Scientist: How does a nanobody hold a site that is part helix, with aromatic and aliphatic side chains, and part beta strand, with backbone polar groups and glutamates? The target is a FAS1-like dehydratase domain-containing protein from Alkalihalophilus.

Target: MRINRSHNYTPFKIEQGKVREFARSLGLTNPIYYDQQAAIEKEYRGVVAPPTFATVIDYTNQRDIYQFFKELNLSPQHVLHGELEYEYVRDMFSGDTISAEVTLEREVVKQKKTFYYTKTIYHNQFGELVLIARSTIIDIKGGGHES

Starting nanobody: QVQLVESGGGLVQPGGSLRLSCAASGSISRLSIMGWYRQAPGKQRELVAHIFYGGMALYADSVKGRFTISRDNAKNTVYLQMNSLKPEDTAVYYCNEMIATGVSKHKIILKQGESWGQGTQVTVSS

Predicted structure:
């Protein structure tokens, strides 16, 4: 049983350029997302990552989730992502180094599909919890063409 | 769920280039994340690149510097420009979206589209 096995991802540094690019793509206008001096005047340690920046952080780790599965001796033939949930606990800022640990919490077999439920806990360089991500990964056994 | 159709694959020599297209049947949400994936025979499907509505892109390490994902929101189309192709890029390429199904101040929920197209075959051989 591979339940509760865990894996640490390579730490992710939040780069100001990426935060600015993401904020612009959302149409955000508050200078705390763009201008380090504006953020410092509000007593933040860097530009503020918008809450949805969690998707950028988690997707940067996508190769690590597949490596995690290999370490568990799981080689799903047809892997699909089902659902991703992000819970924002604490603000993140440019310059933060974000560490992550993924755990396989459940494995469920239904109707020729195997569902893997993972939970990833993210901490900043101070050990503070910043983000919780939950993912469903689906292996469709004997699968072919989707319709 | 938006229907996605891949095209643009083909047979090329190493070092060659191809441009793949992913046409969507309807509008794609601003919070959705579009992606290109690939699957070689006997291997699991892997992420190649993601693109957010506003054009920010993320790439798998194996394709960084060689592939460029882009999107034309007016045409509901996502592209993958593939340069400096290698035999290990041989695969069926698929596009799919992560659809935002729940959004709140403290939480976002994305769901991968359940339907995959037929894909487009890319073969790189000398």
């Amino acid at each position: 049983m591979r339940i509760n096995r865990s894996h640490n991802y390579t730490p992710f540094k939040i780069e100001q350029g990426k935060v600015r690019e993401f904020a612009r793509s959302l149409g955000l206008t508050n200078p705390i997302y763009y201008d380090q001096q504006a953020a410092i005047e509000k007593e933040y340690r860097g530009v503020v990552a918008p809450p949805t920046f969690a998707t950028v952080i988690d997707y940067t780790n996508q190769r690590d989730i597949y490596q995690f599965f290999k370490e568990l001796n799981l080689s799903p033939q047809h892997v699909l992502h089902g659902e991703l949930e992000y819970e924002y606990v604490r603000d993140m800022f440019s310059g933060d180094t974000i560490s992550a640990e993924v755990t396989l919490e459940r494995e469920v077999v239904k109707q020729k599909k195997t569902f893997y439920y993972t939970k990833t806990i993210y901490h900043n360089q101070f050990g503070e919890l910043v983000l919780i991500a939950r993912s469903t990964i689906i292996d469709i056994k004997g699968g072919g063409h989707e319709s | 769920q938006v229907q996605l159709v891949e095209s643009g694959g083909g047979l090329v020599q190493p070092g060659g280039s191809l441009r793949l297209s992913c046409a969507a049947s309807g509008s794609i949400s601003r919070l959705s994340i579009m992606g290109w994936y690939r699957q070689a025979p006997g291997k699991q499907r892997e992420l190649v690149a993601h693109i957010f509505y506003g054009g920010m892109a993320l790439y798998a390490d194996s394709v960084k510097g060689r592939f460029t994902i882009s999107r034309d929101n007016a045409k509901n189309t996502v592209y993958l420009q593939m340069n400096s192709l290698k035999p290990e890029d041989t695969a069926v390429y698929y596009c799919n979206e992560m659809i935002a199904t729940g959004v709140s101040k403290h939480k976002i929920i994305l769901k991968q589209g359940e339907s995959w197209g037929q894909g487009t075959q890319v073969t790189v051989s000398s």

Colleague: It has to cover greasy surfaces while finding partners for the polar groups it buries. All the structures and effects here are computed, with the predicted interface judged in place of any measurement. Numbering runs sequentially along each chain, without an antibody scheme.

Scientist: The first step is H50M+I108T, in CDR2 and CDR3. What happens?

Colleague: The pair comes out ahead in the prediction and becomes the parent, the design that the next substitutions build on. M50 rests against target Y59, as histidine did. T108 keeps the backbone hydrogen bond to target Y86 and trades packing against that residue for a hydrogen bond to target Y88. That bond may help, but this step cannot divide the credit.

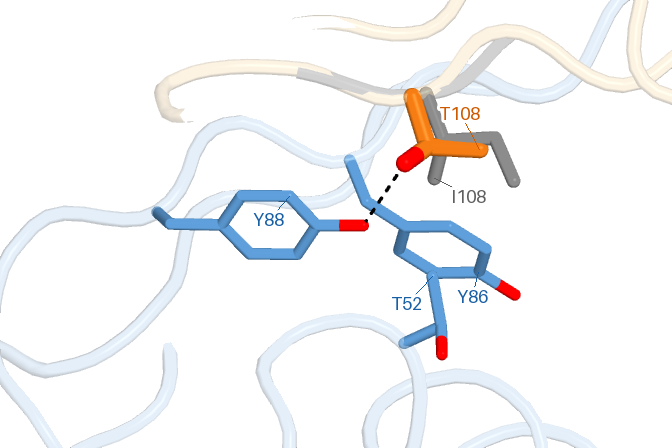
I108T beside target T52, Y86 and Y88, with the old side chain gray, the new one orange and target residues blue. Dashes in these pictures mark polar contacts in a single prediction; a bond that most other predictions lack is treated as absent in the text.

Scientist: What about L58I, in CDR2?

Colleague: It is predicted to be harmless but no help, so the parent stays. Both isomers touch target V56, which suggests that this hydrophobic contact tolerates a shift in branching.

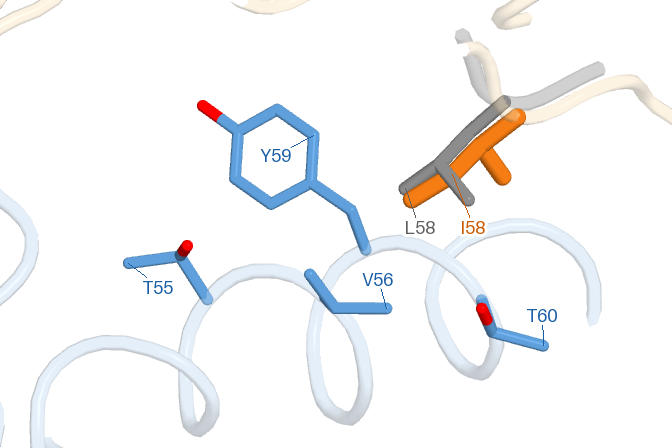
L58I with target T55, V56, Y59 and T60.

Scientist: And F52Y, in the same loop?

Colleague: The modelled interface improves, and Y52 is carried forward. Phenylalanine lay against target F22, T55 and V56. Tyrosine stays on F22 and hydrogen-bonds to T55, while the backbone of binder G54 gains a bond to target S25. The added hydroxyl seems to suit a patch where polar groups sit among hydrophobic ones.

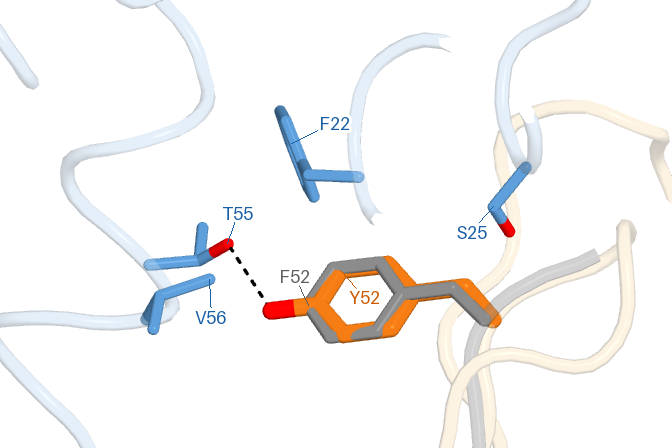
F52Y with target F22, S25, T55 and V56.

Scientist: How does Y59I+L110S+K111T fare, spanning CDR2 and CDR3?

Colleague: It is far less likely to bind, by the model, which cannot place it reliably, so it is dropped. In the parent, binder Y59 has no lasting target contact and K111 only grazes target G82. L110, however, pairs its backbone with target L84 and nestles against L84 and Y86. Shrinking it to a polar serine is the likeliest cause, though the other substitutions could contribute.

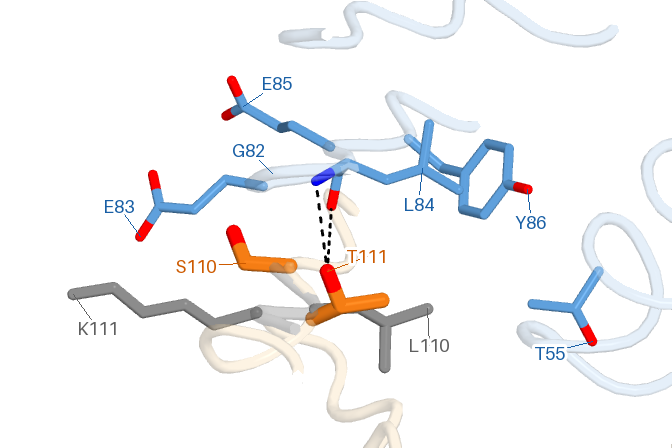
L110S and K111T near target G82, E83, L84, E85 and Y86.

Scientist: What does H106N+K111N+G113Y do within CDR3?

Colleague: It is predicted to strengthen binding, and all three enter the parent. N106 keeps the backbone bond to target Y88, N111 brushes target E83 instead of G82, and Y113, like the glycine, finds no steady partner. Hydrogen bonds appear elsewhere, from binder R45, L47 and Q112 to target V79, Q62 and G82 respectively. The nanobody may sit a little differently, but the substituted residues' own contacts don't explain the gain.

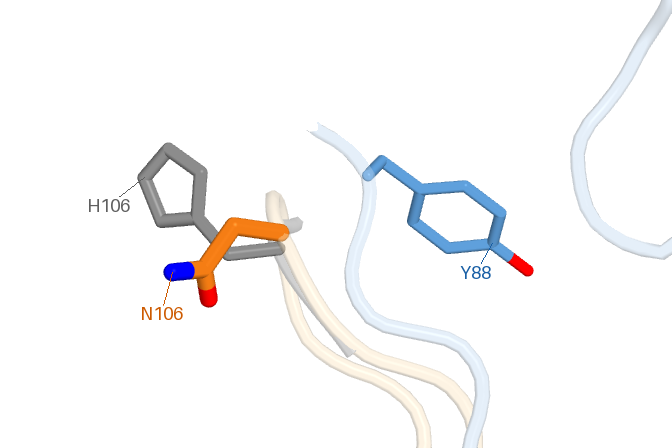
H106N beside target Y88.

Scientist: Suppose the CDR2 ring grows, with Y52W?

Colleague: That comes out behind in the prediction, and tyrosine stays. The parent's Y52 touches target F22 and V56 and hydrogen-bonds to T55 and the V56 backbone. Tryptophan keeps the T55 bond and reaches target Y59, but loses the bond to V56. Bonds from binder R45, L47 and G55 go too, so the larger ring may disturb how its neighbors sit.

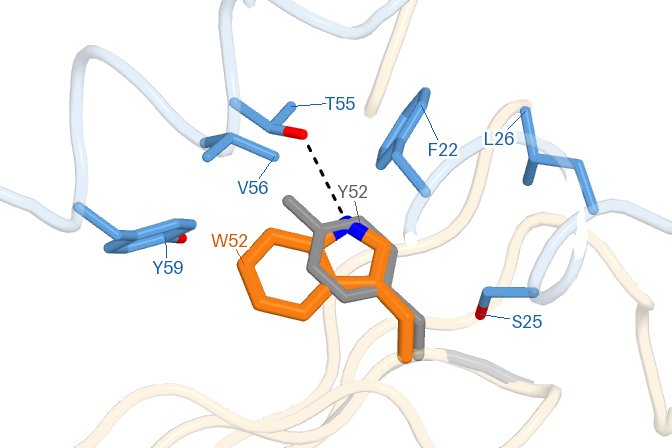
Y52W among target F22, S25, T55, V56 and Y59.

Scientist: And going back with Y52F?

Colleague: The modelled interface deteriorates sharply, so the parent stands. The ring still meets target F22 and V56, but without the hydroxyl its hydrogen bonds vanish. The backbones of binder G54, G55 and M56 also let go of target S25. I infer that tyrosine helps position this whole stretch of CDR2.

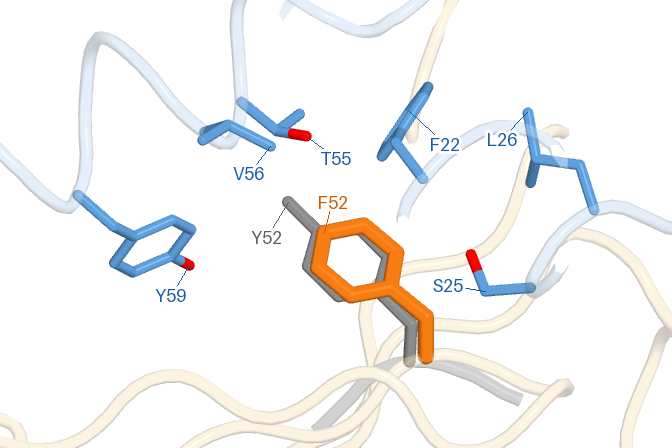
Y52F among target F22, S25, T55 and V56.

Scientist: What comes of Y53N+L110Q, in CDR2 and CDR3?

Colleague: The pair is predicted to be very harmful, with no dependable bound arrangement, and is discarded. Binder Y53 only skims target S25, whereas L110 lies against target L84 and Y86. Putting a polar amide into that hydrophobic contact looks costly, although Y53N cannot be cleared.

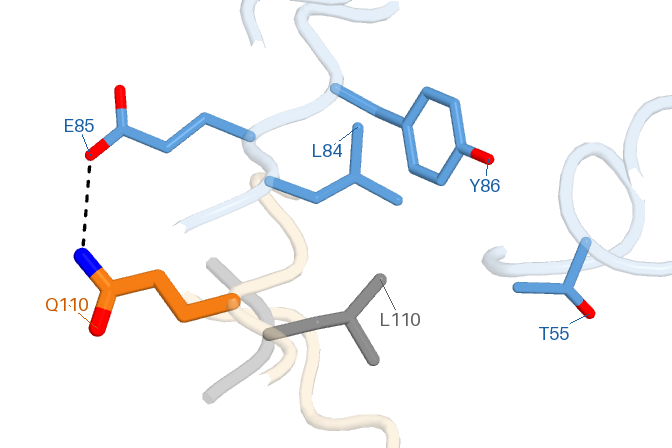
L110Q with target T55, L84, E85 and Y86.

Scientist: How about I33Y+M98F, in CDR1 and CDR3?

Colleague: This is predicted to weaken binding and is not kept. Y33 touches target T55 just as isoleucine did, and neither residue at binder position 98 makes a steady contact. Binder R30 gains target L26, but Q44 leaves target Y66, and M56 and Q112 lose hydrogen bonds. The rings seem to add bulk without finding new partners, and either could be responsible.

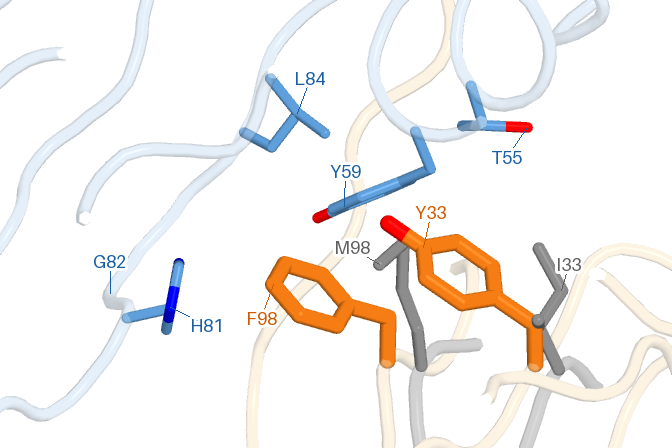
I33Y and M98F with target T55, Y59, H81, G82 and L84.

Scientist: What is the effect of N106E, in CDR3?

Colleague: It comes out level in the prediction, so N106 remains. Both residues bond to target Y88 through the backbone, which probably explains why a new side-chain charge matters so little.

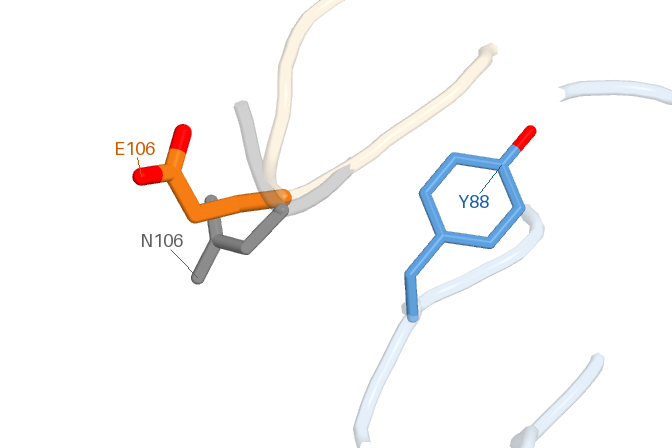
N106E beside target Y88.

Scientist: And T108P, two residues along?

Colleague: It falls far behind in the prediction, with no trustworthy placement, and threonine is retained. T108 touches target T52 and Y88, hydrogen-bonds to Y88 and pairs its backbone with Y86. Proline has neither a hydroxyl nor a backbone NH, and its ring restricts the chain, so it plausibly breaks the strand pairing.

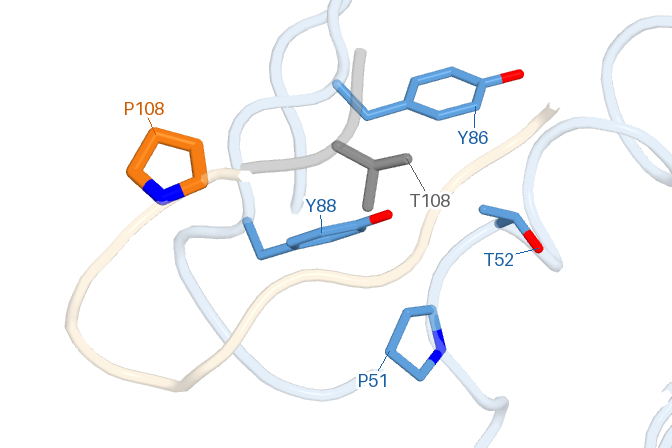
T108P laid onto the parent's pose, with target P51, T52, Y86 and Y88.

Scientist: What does the model make of Y52K?

Colleague: Lysine makes the design much less likely to bind, by the model, and is left out. It reaches target F22 and S25 but gives up tyrosine's hydrogen bonds to T55 and V56. Binder G54 and G55 lose their hold on S25, and new contacts elsewhere don't compensate. A flexible, charged chain appears to be a poor substitute for a rigid ring with a polar tip.

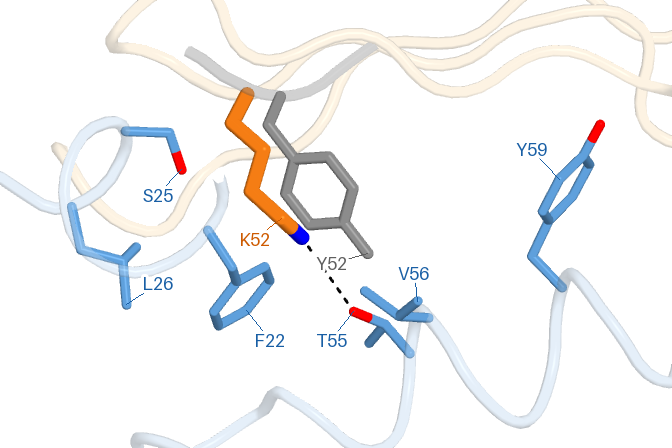
Y52K among target F22, S25, L26, T55 and V56.

Scientist: What about L110N by itself?

Colleague: It is predicted to weaken binding severely, and the model finds no convincing complex, so leucine stays. This isolates the position. Asparagine is close to leucine in size and could in principle make the same backbone bond, so the likely loss is hydrophobic contact with target L84 and Y86. That fits the serine and glutamine steps too.

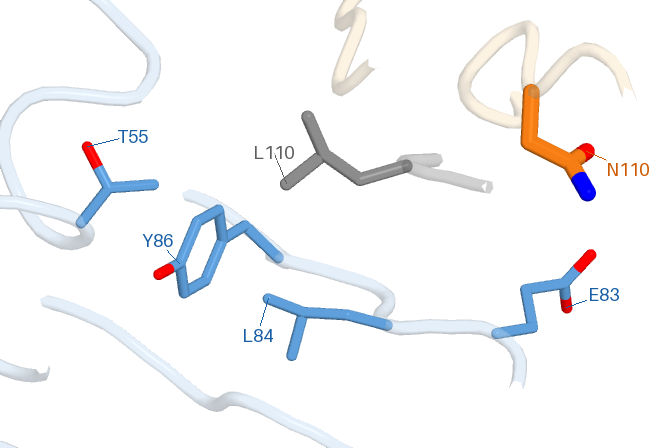
L110N laid onto the parent's pose, with target T55, E83, L84 and Y86.

Scientist: In CDR1, how does I33W do?

Colleague: Tryptophan is predicted to be helpful and joins the parent. Isoleucine touched only target T55, while the indole spreads across F22, T55, V56 and Y59 and hydrogen-bonds to T55. Binder Y52 gives up its own T55 bond, and R45 and L47 lose theirs to target V79 and Q62, but framework Y37 now engages target Q62 and Y66. The indole seems to fill room that tyrosine at position 33 did not reach.

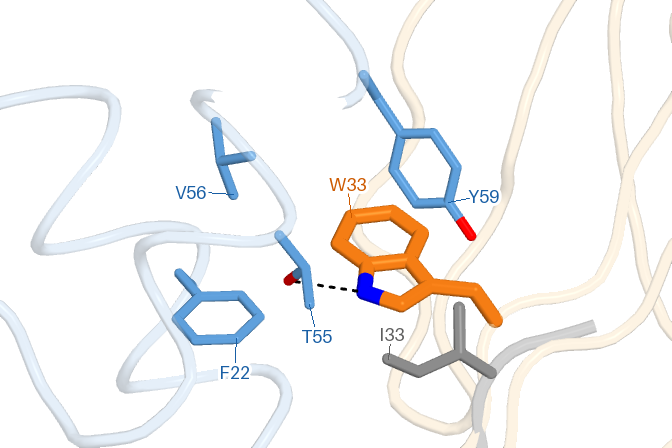
I33W with target F22, T55, V56 and Y59.

Scientist: And T108V, in CDR3?

Colleague: The modelled interface deteriorates, so T108 is kept. Valine has nearly the same shape and preserves both the backbone bond to target Y86 and the contact with T52 and Y88. Only the hydrogen bond to Y88 disappears, which is good evidence that the hydroxyl contributes.

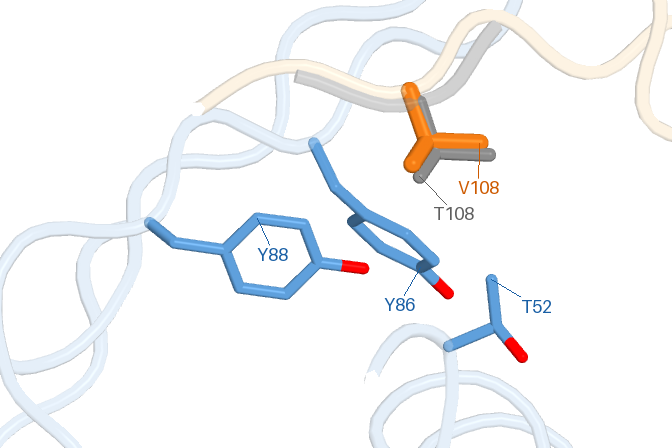
T108V with target T52, Y86 and Y88.

Scientist: What follows from K107E+Q112E, in that same loop?

Colleague: Together they are predicted to be severely harmful, leaving the binding position uncertain, and neither is adopted. K107 lies along target E85 and E87, forming a salt bridge with E85, and Q112 hydrogen-bonds to target H81. Glutamate at 107 would swap attraction for repulsion, though the change at 112 may share the blame.

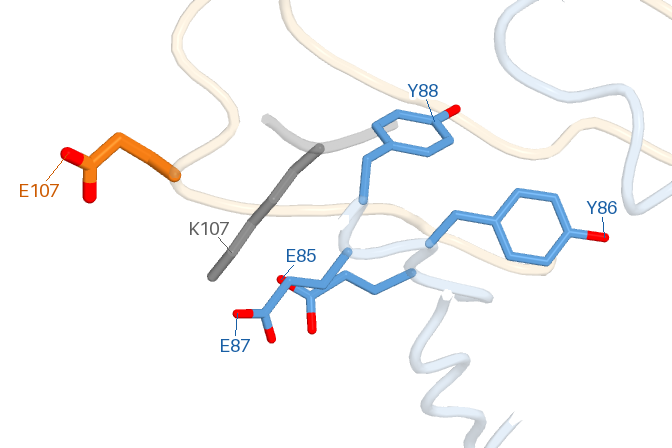
K107E laid onto the parent's pose, with target E85, Y86, E87 and Y88.

Scientist: How does W33F+I109K turn out, in CDR1 and CDR3?

Colleague: It is less likely to bind, by the model, and the parent is unchanged. F33 retains target T55 and Y59 but loses F22, V56 and the hydrogen bond. Binder Y52 regains its T55 bond, while Y37 leaves target Q62 and Y66. Isoleucine at 109 spanned target E83 and E85, whereas lysine touches only E85 and forms no salt bridge. Either loss of coverage could account for the result.

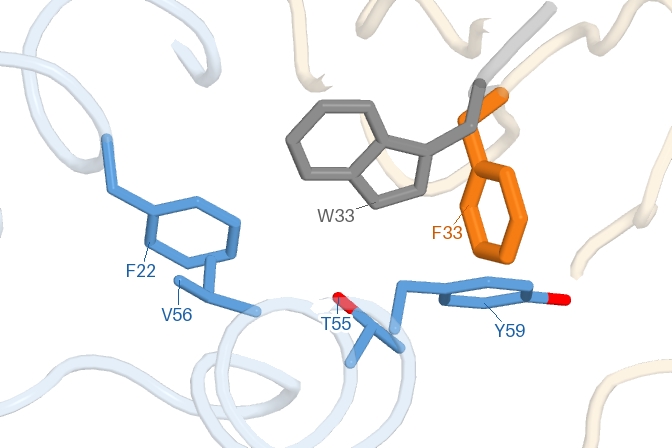
W33F with target F22, T55, V56 and Y59.

Scientist: And K107N on its own?

Colleague: That lands far behind in the prediction, so lysine stays. Asparagine still touches target E87 but loses E85 and the salt bridge, and binder Q39 and R45 lose contacts with target Q77 and Y66. With the glutamate step, this suggests that the position needs a long, positively charged side chain.

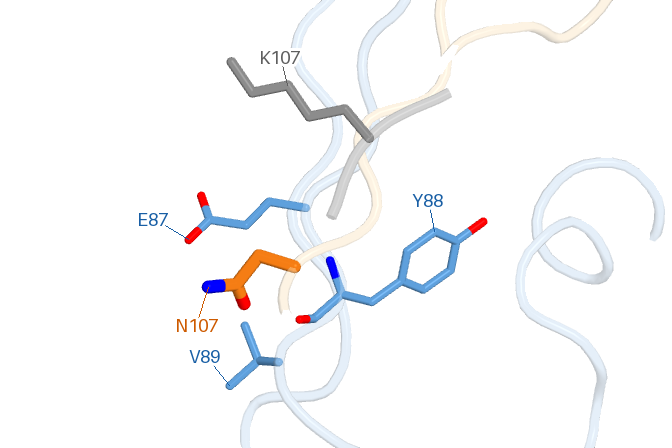
K107N with target E87, Y88 and V89, the parent laid onto the new pose.

Scientist: Which design is best overall?

Colleague: The parent carrying I33W+H50M+F52Y+H106N+I108T+K111N+G113Y. It comes out far ahead of the start in the prediction, and its interface is modelled with confidence.

Final nanobody: QVQLVESGGGLVQPGGSLRLSCAASGSISRLSWMGWYRQAPGKQRELVAMIYYGGMALYADSVKGRFTISRDNAKNTVYLQMNSLKPEDTAVYYCNEMIATGVSKNKTILNQYESWGQGTQVTVSS

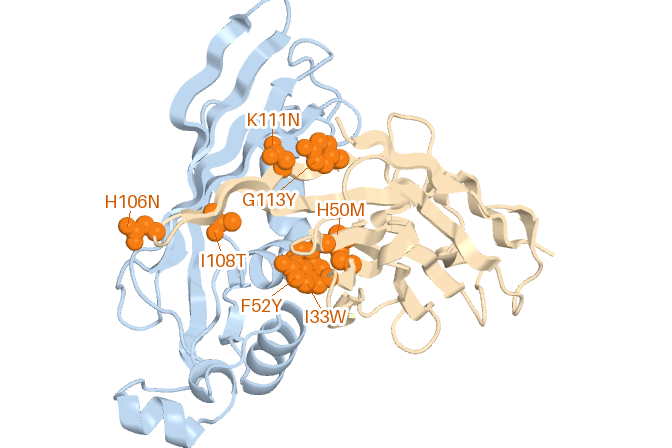
The final complex, with the target pale blue, the binder pale orange and side chains that differ from the start as orange spheres.

Scientist: So what does this target want from a binder?

Colleague: Along the target's strand, the predictions favor a CDR3 that pairs its backbone with L84, Y86 and Y88. On that scaffold they favor a positive K107 facing target E85, the hydroxyl of T108 for target Y88, and a hydrophobic L110 against target L84 and Y86.

On the helices, they favor aromatic rings with a hydrogen-bonding group. Binder W33 covers target F22, T55, V56 and Y59, and Y52 sits by F22, with the neighboring CDR2 backbone bonded to target S25. Binder position 58 tolerates isoleucine, and 106 tolerates glutamate.

The predictions argue against polar residues at binder position 110, proline or loss of the hydroxyl at 108, and loss of the positive charge at 107. They also argue against replacing Y52 with phenylalanine, lysine or tryptophan, so a larger ring that suits one position need not suit its neighbor on the same patch.